# Tuning a minibinder against a PemK/MazF toxin

The target is a PemK/MazF family toxin from a type II toxin-antitoxin system of Sphingomonadales: MTVFEPGAIVHAPFPHVERAVIVRRPALILATFDTQDTGIGPLAWALMITNAARPAWRGDVLIPDAESIGLLIPSKVRTAKVTTIATGDAIRIGRLDGRVWTEVRSIVLDALDIC

The starting design is an 85-residue minibinder: MTKKQEKLVDKYAKKVAKIFLKYDKLPKVTEKSSDEFFEEMDKVSEYFLNKYGLKNPINIQLRADIAFAKMKGDKKLYKVLKKIQ

Predicted starting complex, target first:
Amino acid sequence: MTVFEPGAIVHAPFPHVERAVIVRRPALILATFDTQDTGIGPLAWALMITNAARPAWRGDVLIPDAESIGLLIPSKVRTAKVTTIATGDAIRIGRLDGRVWTEVRSIVLDALDIC
Amino acid sequence: MTKKQEKLVDKYAKKVAKIFLKYDKLPKVTEKSSDEFFEEMDKVSEYFLNKYGLKNPINIQLRADIAFAKMKGDKKLYKVLKKIQ
Repeated sequence: MTVFEPGAIVHAPFPHVERAVIVRRPALILATFDTQDTGIGPLAWALMITNAARPAWRGDVLIPDAESIGLLIPSKVRTAKVTTIATGDAIRIGRLDGRVWTEVRSIVLDALDIC
Repeated sequence: MTKKQEKLVDKYAKKVAKIFLKYDKLPKVTEKSSDEFFEEMDKVSEYFLNKYGLKNPINIQLRADIAFAKMKGDKKLYKVLKKIQ
């Protein structure tokens, strides 16, 4: 049962993979579910990592030196896109730098900006 | 959270849950269906972020996960998620 630490960068299959083709995308692990003794497979909440060249969204965080952590292209964390992924077939590829991770975590913890 | 914010979060969570359910029902995952899934997620997130400043933190995603489990009828997943909440 693979558990990834917060701040880990993984290649994870699309959350609804049943068989056939595994589509893997880079994702930043936020937290894992405690699924031990439940009969369900391991799950995590994650942020999707995308091409830095895509149009900017509020809360996008650039990943400096993306190649040094195994990302093939200039990349950014899209903090507005928390999703749930299955981690049973995820492969760890790296870890977000402590300063960048702190920035991402701060943005995620700021839950609503609609005062 | 205010009552208005609670309603907004619930609306967002239900929309996200419906997208998850739609793609959970597919017999297989292809590059096309994966791209379509993320495109739909992008549109929902962008709409709520731009119109309401709504970010999708873990606790809001948890609400969407619970809604998904309920819509799917997955009682085991629902119980696990409610314990976390």

The binder meets the toxin mainly through three helices. Helix 2 lies against target F14, R25, W57, R58 and K81, a mix of aromatic and positively charged side chains. Helix 3 covers target W45 and the strand from V82 to T84, while helix 4 reaches target F33 and the loop carrying T38 and I40.

Every structure and outcome here comes from computer prediction, with nothing measured at the bench. Each trial is built on and compared with the best design so far, called the reference.

## Helix 2 and its surroundings

In trial 1, the binder is altered by E46V and N59D, and its predicted grip on the target loosens. On helix 2, valine still rests against target W57, as the glutamate did. Position 59, on helix 3, has no steady target contact before or after. Nearby, binder D65 loses its hydrogen bond to target W45, and binder N56 trades a bond to the backbone of target V82 for one to A111. Either replacement could be responsible, and neither is kept.

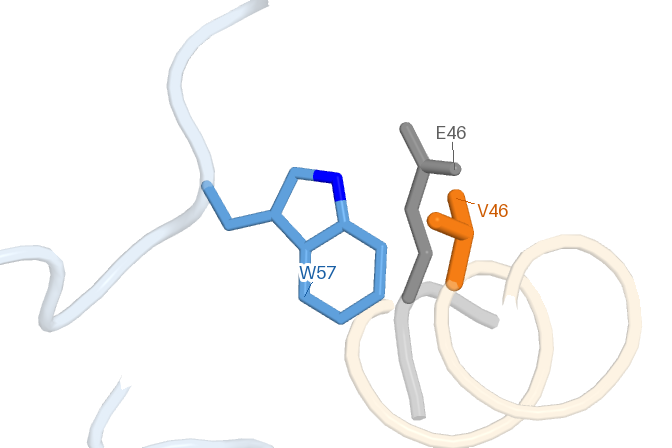
E46V beside target W57, with the old side chain in gray, the new one in orange and target residues in blue. In every panel, a dashed line is a polar contact in that particular model; the text follows the consensus of the predictions, so the two can differ.

With V9A in trial 2, predicted binding comes out about equal to the reference. Neither side chain at this helix 1 position makes lasting contact with the target, which may be why the smaller one is tolerated. Some contacts shuffle elsewhere to no net benefit, and the starting design remains the reference.

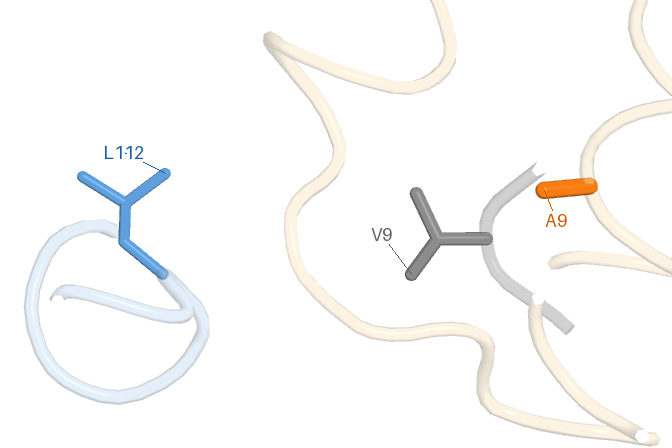
V9A, shown with target L112.

Trial 3 models L49P, which appears to impair binding. The leucine on helix 2 lies against target R58, but with proline there the binder cannot be placed reliably on the target. Proline lacks the backbone NH that a helix uses for hydrogen bonding, so it may distort helix 2 as well as remove the leucine's contact.

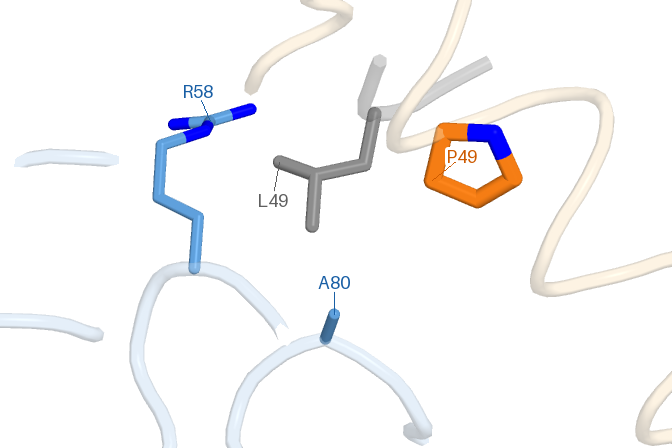
L49P, shown with target R58 and A80.

Trial 4 alters the same position by L49E, and the predicted grip loosens. Glutamate suits a helix and could in principle pair with target R58, yet again no dependable bound arrangement emerges. The two results together suggest that the leucine's nonpolar bulk matters in itself. L49 stays.

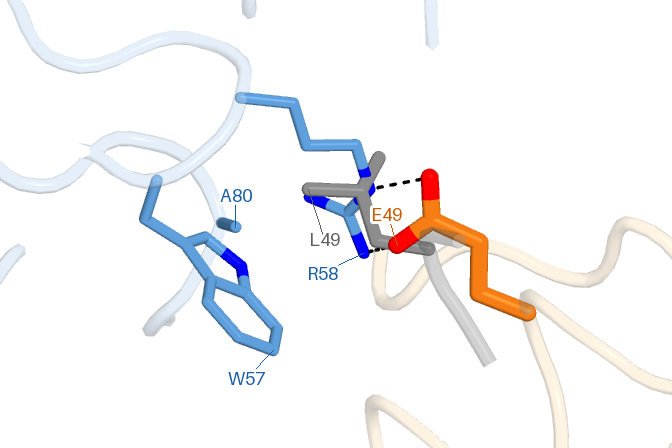
L49E, shown with target W57, R58 and A80.

With D42G in trial 5, computed binding is weaker than for the reference. The aspartate on helix 2 sits against target W57 and K81 and forms a salt bridge with the lysine. Glycine hardly reaches either, and binder S45 also loses contact with W57. The missing charge pair is a likely cause, perhaps compounded by glycine's tendency to destabilize helices.

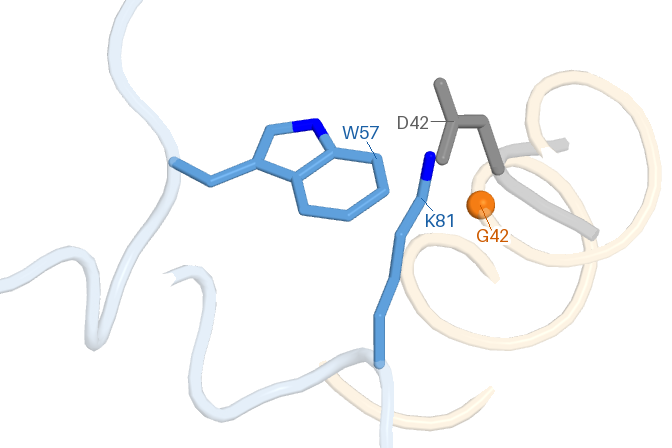
D42G, shown with target W57 and K81.

Trial 6 models T30W, in the loop leading into helix 2, and it appears to weaken binding. Threonine only grazes target V23, whereas tryptophan settles against target I22. The contacts do not explain the decline, and the reference is still the starting design.

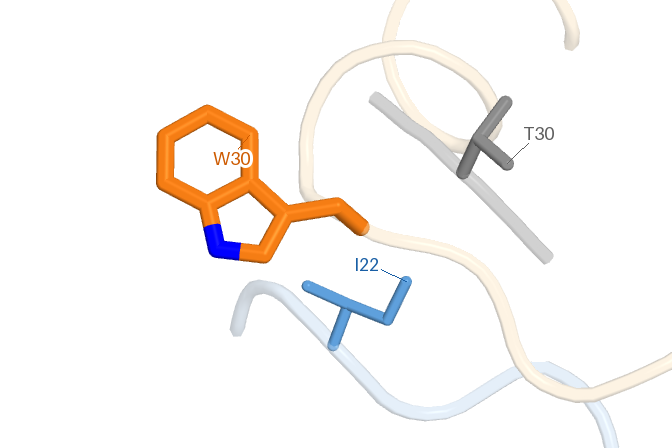
T30W, shown with target I22.

In trial 7, the binder is altered by F38Q, and its predicted grip tightens. The phenylalanine on helix 2 presses against target F14, R25 and M48, while glutamine merely brushes these and K81. New contacts form elsewhere: binder Y23 meets target P15, binder V29 makes a backbone-to-backbone hydrogen bond with target A20, and binder S34 bonds to the backbone of target F14. Binder I84 does lose contact with target F33.

One reading is that removing the bulky ring lets neighboring parts of the binder settle onto the target loop around P15. F38Q is carried forward in the new reference.

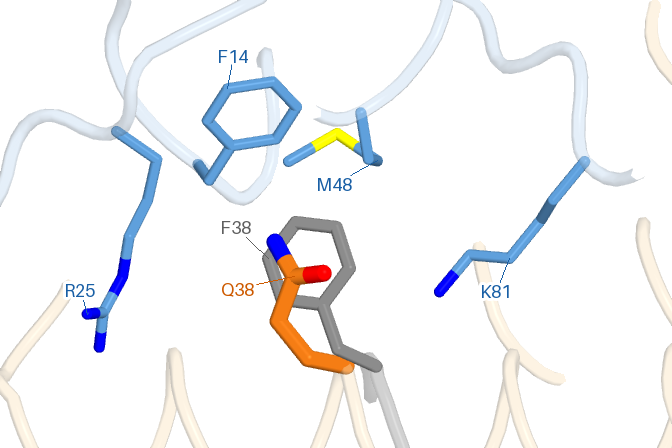
F38Q, shown with target F14, R25, M48 and K81.

## Helix 4 and the target's F33 patch

With V80Y in trial 8, predicted binding comes out stronger than for the reference. Valine touches target T38 and I40. Tyrosine keeps both, extends to target F33 and D34, and hydrogen bonds to the D34 backbone. Binder K76 and L77 also come to rest on target G39 and I40, respectively. Tyrosine seems suited to this patch because its ring covers nonpolar surface while its hydroxyl can satisfy an exposed backbone group. The reference now carries F38Q and V80Y.

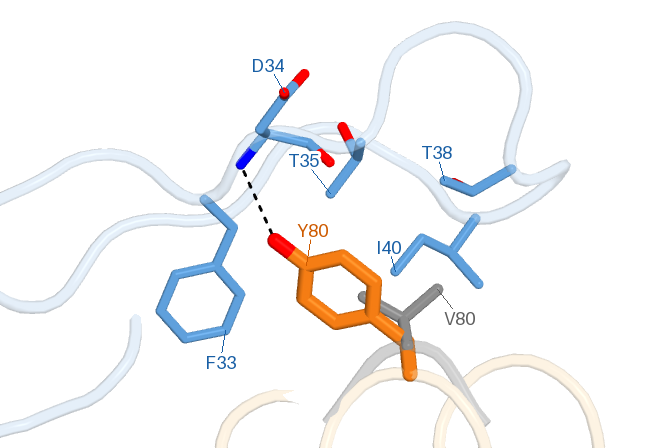
V80Y, shown with target F33, D34, T35, T38 and I40.

## Helix 3 and the flanking contacts

Trial 9 models K28F with Q61N, and the pair appears to impair binding severely. In the reference, binder K28 touches target A20 from a loop. Binder Q61, on helix 3, lies across target W45, V82 and T83 and hydrogen bonds to T84. The variant has no trustworthy placement on the target. Asparagine, one carbon shorter, may fall short of T84, but its effect cannot be separated from that of K28F.

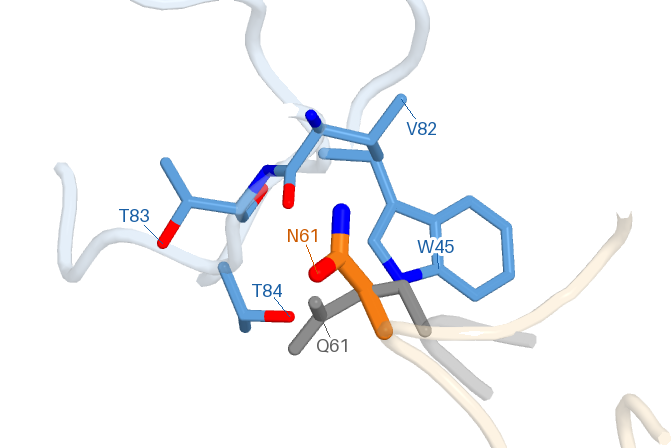
Q61N with target W45, V82, T83 and T84, the variant laid onto the earlier design's pose.

In trial 10, helix 3 is altered by N56G and D65F, and the predicted grip becomes far looser. Binder N56 shares a backbone hydrogen bond with target A111, and binder D65 hydrogen bonds to target W45 and T84. After the replacements, the binder's position is uncertain. Phenylalanine cannot make the aspartate's bonds, and glycine may make the helix floppier, so either or both could be at fault.

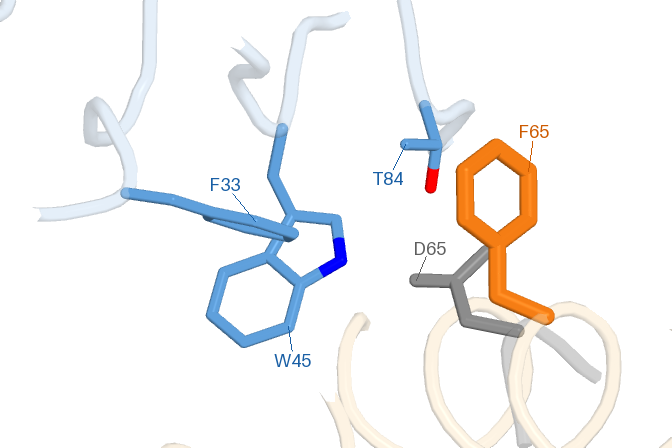
D65F with target F33, W45 and T84, the variant laid onto the earlier design's pose.

With F20Q in trial 11, computed binding is about level with the reference. The phenylalanine on helix 1 only skims target T83 and T84, and glutamine holds no steady contact. Binder Y12 and S45 gain hydrogen bonds to target K81, and binder Q38 gains one to target R25, while binder Y23 and D42 lose some packing. These shifts may simply cancel. The replacement is not kept.

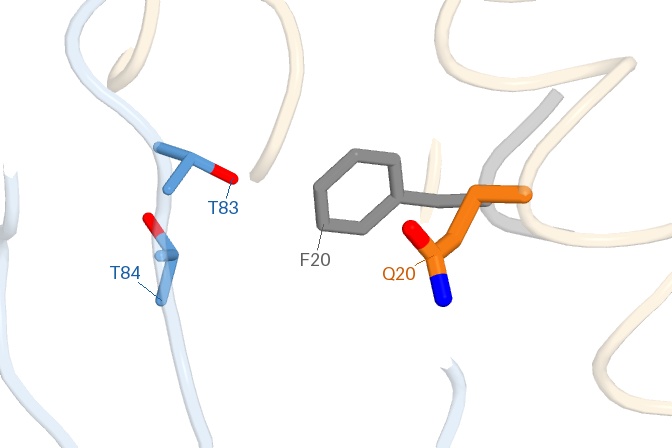
F20Q, shown with target T83 and T84.

Trial 12 models Q38F with Y80R, which appears to weaken binding greatly. The lightly touching glutamine reverts to phenylalanine, the tyrosine spanning target F33 to I40 becomes arginine, and no reliable complex results. Trial 7 already favored glutamine at position 38, and a flexible, charged arginine is plausibly a poor substitute for a ring on a largely nonpolar patch. How the loss divides between them is unknown.

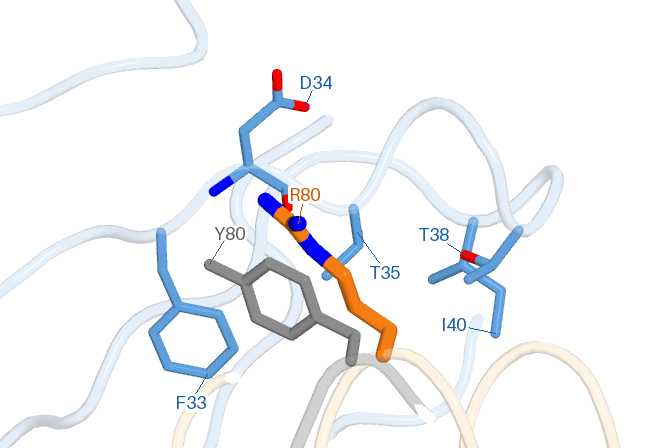
Y80R, shown with target F33, D34, T35, T38 and I40.

In trial 13, the binder is altered by Q61M alone, and its predicted grip loosens. Methionine is similar in length to glutamine and still lies on target W45, V82 and T83, but the hydrogen bond to T84 is gone. With the packing preserved, the comparison points to the glutamine's amide as the useful feature. That would also fit trial 9, where the amide sits on a shorter side chain.

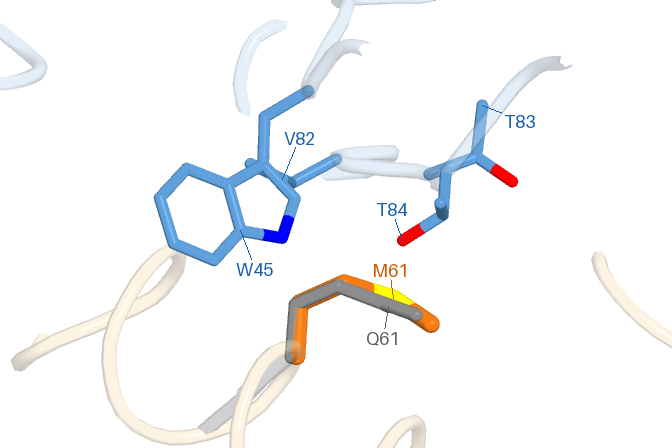
Q61M, shown with target W45, V82, T83 and T84.

## Along the target's loops

With L49T in trial 14, predicted binding comes out far weaker than for the reference. By now binder L49 rests on target W57 and A80. Threonine keeps no steady contact with the target, and binder V29 also slips off target P15. As with proline and glutamate, the simplest inference is that the replacement cannot supply leucine's nonpolar reach.

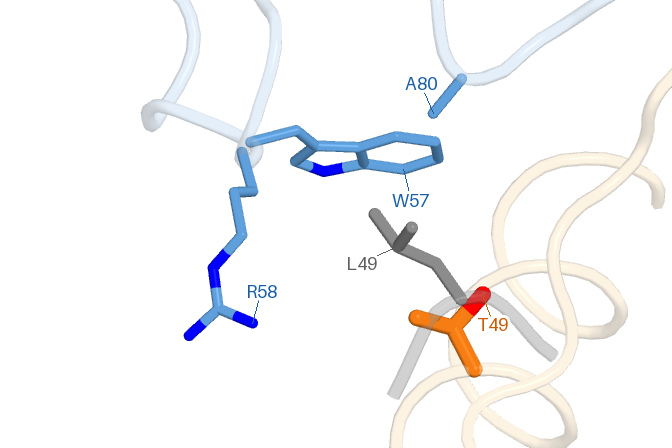
L49T, shown with target W57, R58 and A80.

Trial 15 models S34W, on helix 2, and it appears to impair binding. Serine touches target V23 and hydrogen bonds to target R25 and the F14 backbone. Tryptophan spreads over F14, V23, R25 and M48 but makes neither bond. Binder E31 gains a salt bridge with target R25, while binder Y23 and V29 both leave target P15. Much as at position 38, a large ring may hinder a close fit to this loop.

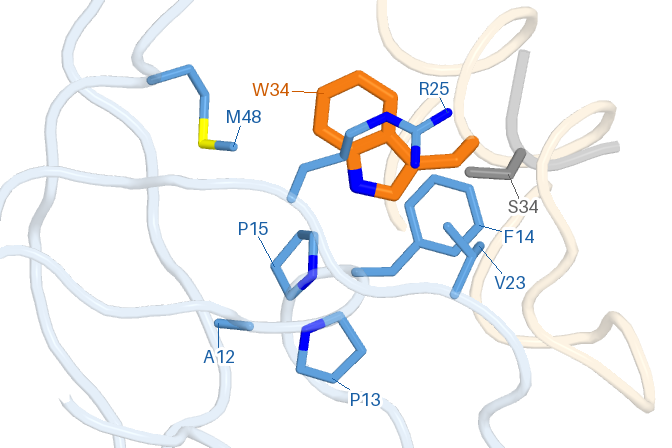
S34W, shown with target residues including F14, P15, V23, R25 and M48.

In trial 16, the start of helix 3 is altered by L54N and N56Y, and the predicted grip loosens sharply. Locally little is lost: N54 still meets target A80, and Y56 keeps the backbone bond to target A111 while adding contact with D113. Farther off, amid some gains, binder I58, Q61 and L81 lose their packing on target L30, W45 and F33, respectively. Poorer seating on those nonpolar residues may explain the drop, though neither replacement can be singled out. The reference keeps just F38Q and V80Y.

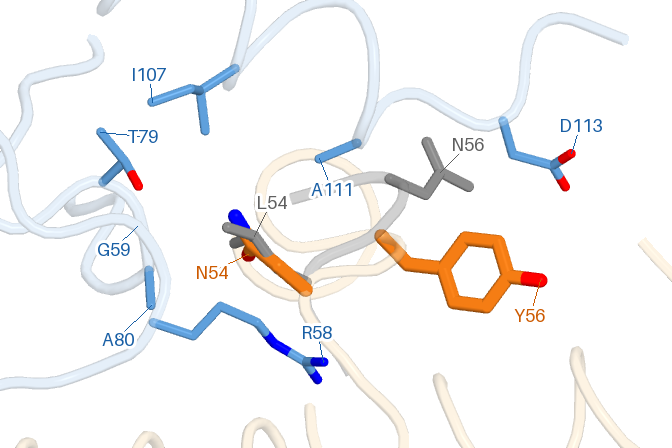
L54N and N56Y, shown with target residues including A80, A111 and D113.

With F20Y and P57Q in trial 17, predicted binding comes out stronger than for the reference. Binder Y20 rests on target H16, where phenylalanine only skimmed T83 and T84. On helix 3, the proline against target V82 and A111 gives way to a glutamine that touches target A80 and hydrogen bonds to its backbone.

The whole binder also shifts. Its K55 forms a salt bridge with target D113, its L49 regains target R58, and its V29 moves from target P15 and V17 to A20. The new hydrogen bond, the tyrosine's contact and the altered seating could all contribute, so the credit belongs to the pair. Both replacements are kept.

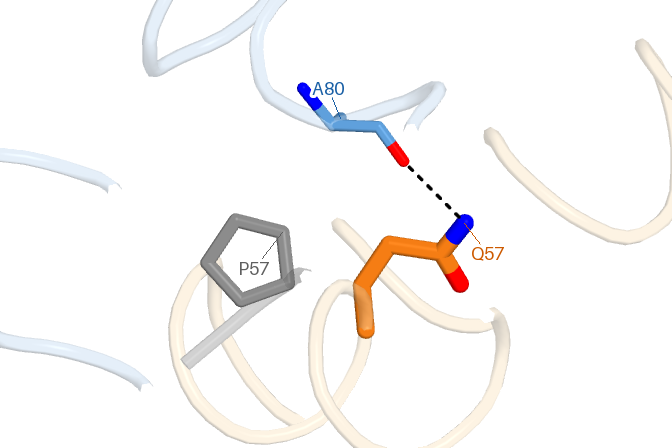
P57Q beside target A80, with the old binder laid onto the new pose.

## The interface as a whole

The best design comes from trial 17 and carries F20Y, F38Q, P57Q and V80Y. It is predicted to bind far better than the starting design, and its interface is modeled with confidence.

Its sequence is: MTKKQEKLVDKYAKKVAKIYLKYDKLPKVTEKSSDEFQEEMDKVSEYFLNKYGLKNQINIQLRADIAFAKMKGDKKLYKYLKKIQ

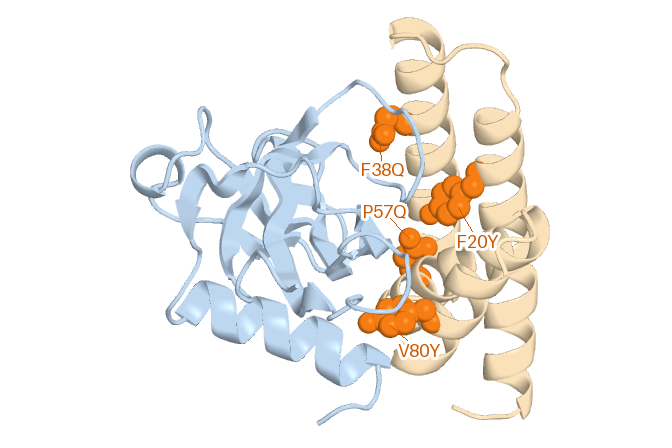
The final complex, with the target in pale blue, the binder in pale orange and the side chains that differ from the start as orange spheres.

On helix 2, the predictions favor a leucine at binder position 49, lying against target W57, R58 and A80. Proline, glutamate and threonine all do worse there. They also favor keeping the acidic binder D42, which ends up paired with target R54 and K81. Near target F14, the polar binder residues S34 and Q38 are preferred over the large aromatics tried, even though those rings pack more extensively.

On helix 3, the favored side chains can hydrogen bond to the target from A80 to T84. Binder Q57 bonds to the A80 backbone and binder D65 to T83 and T84, although each was changed only alongside another position. The same caution applies to Y20 on helix 1, against target H16. Glutamine is preferred to methionine at binder position 61, even if its bond to T84 is absent from the final pose. Around these polar groups, binder I58 and L62 cover nonpolar target residues including W45, V82, V108 and L112.

On helix 4, the predictions favor a tyrosine at position 80, long enough to span target F33 and I40 and able to bond to the D34 backbone. Across the site, they argue against stripping away salt bridges or hydrogen bonds, giving up L49, and adding bulky rings at binder positions 30, 34 or 38.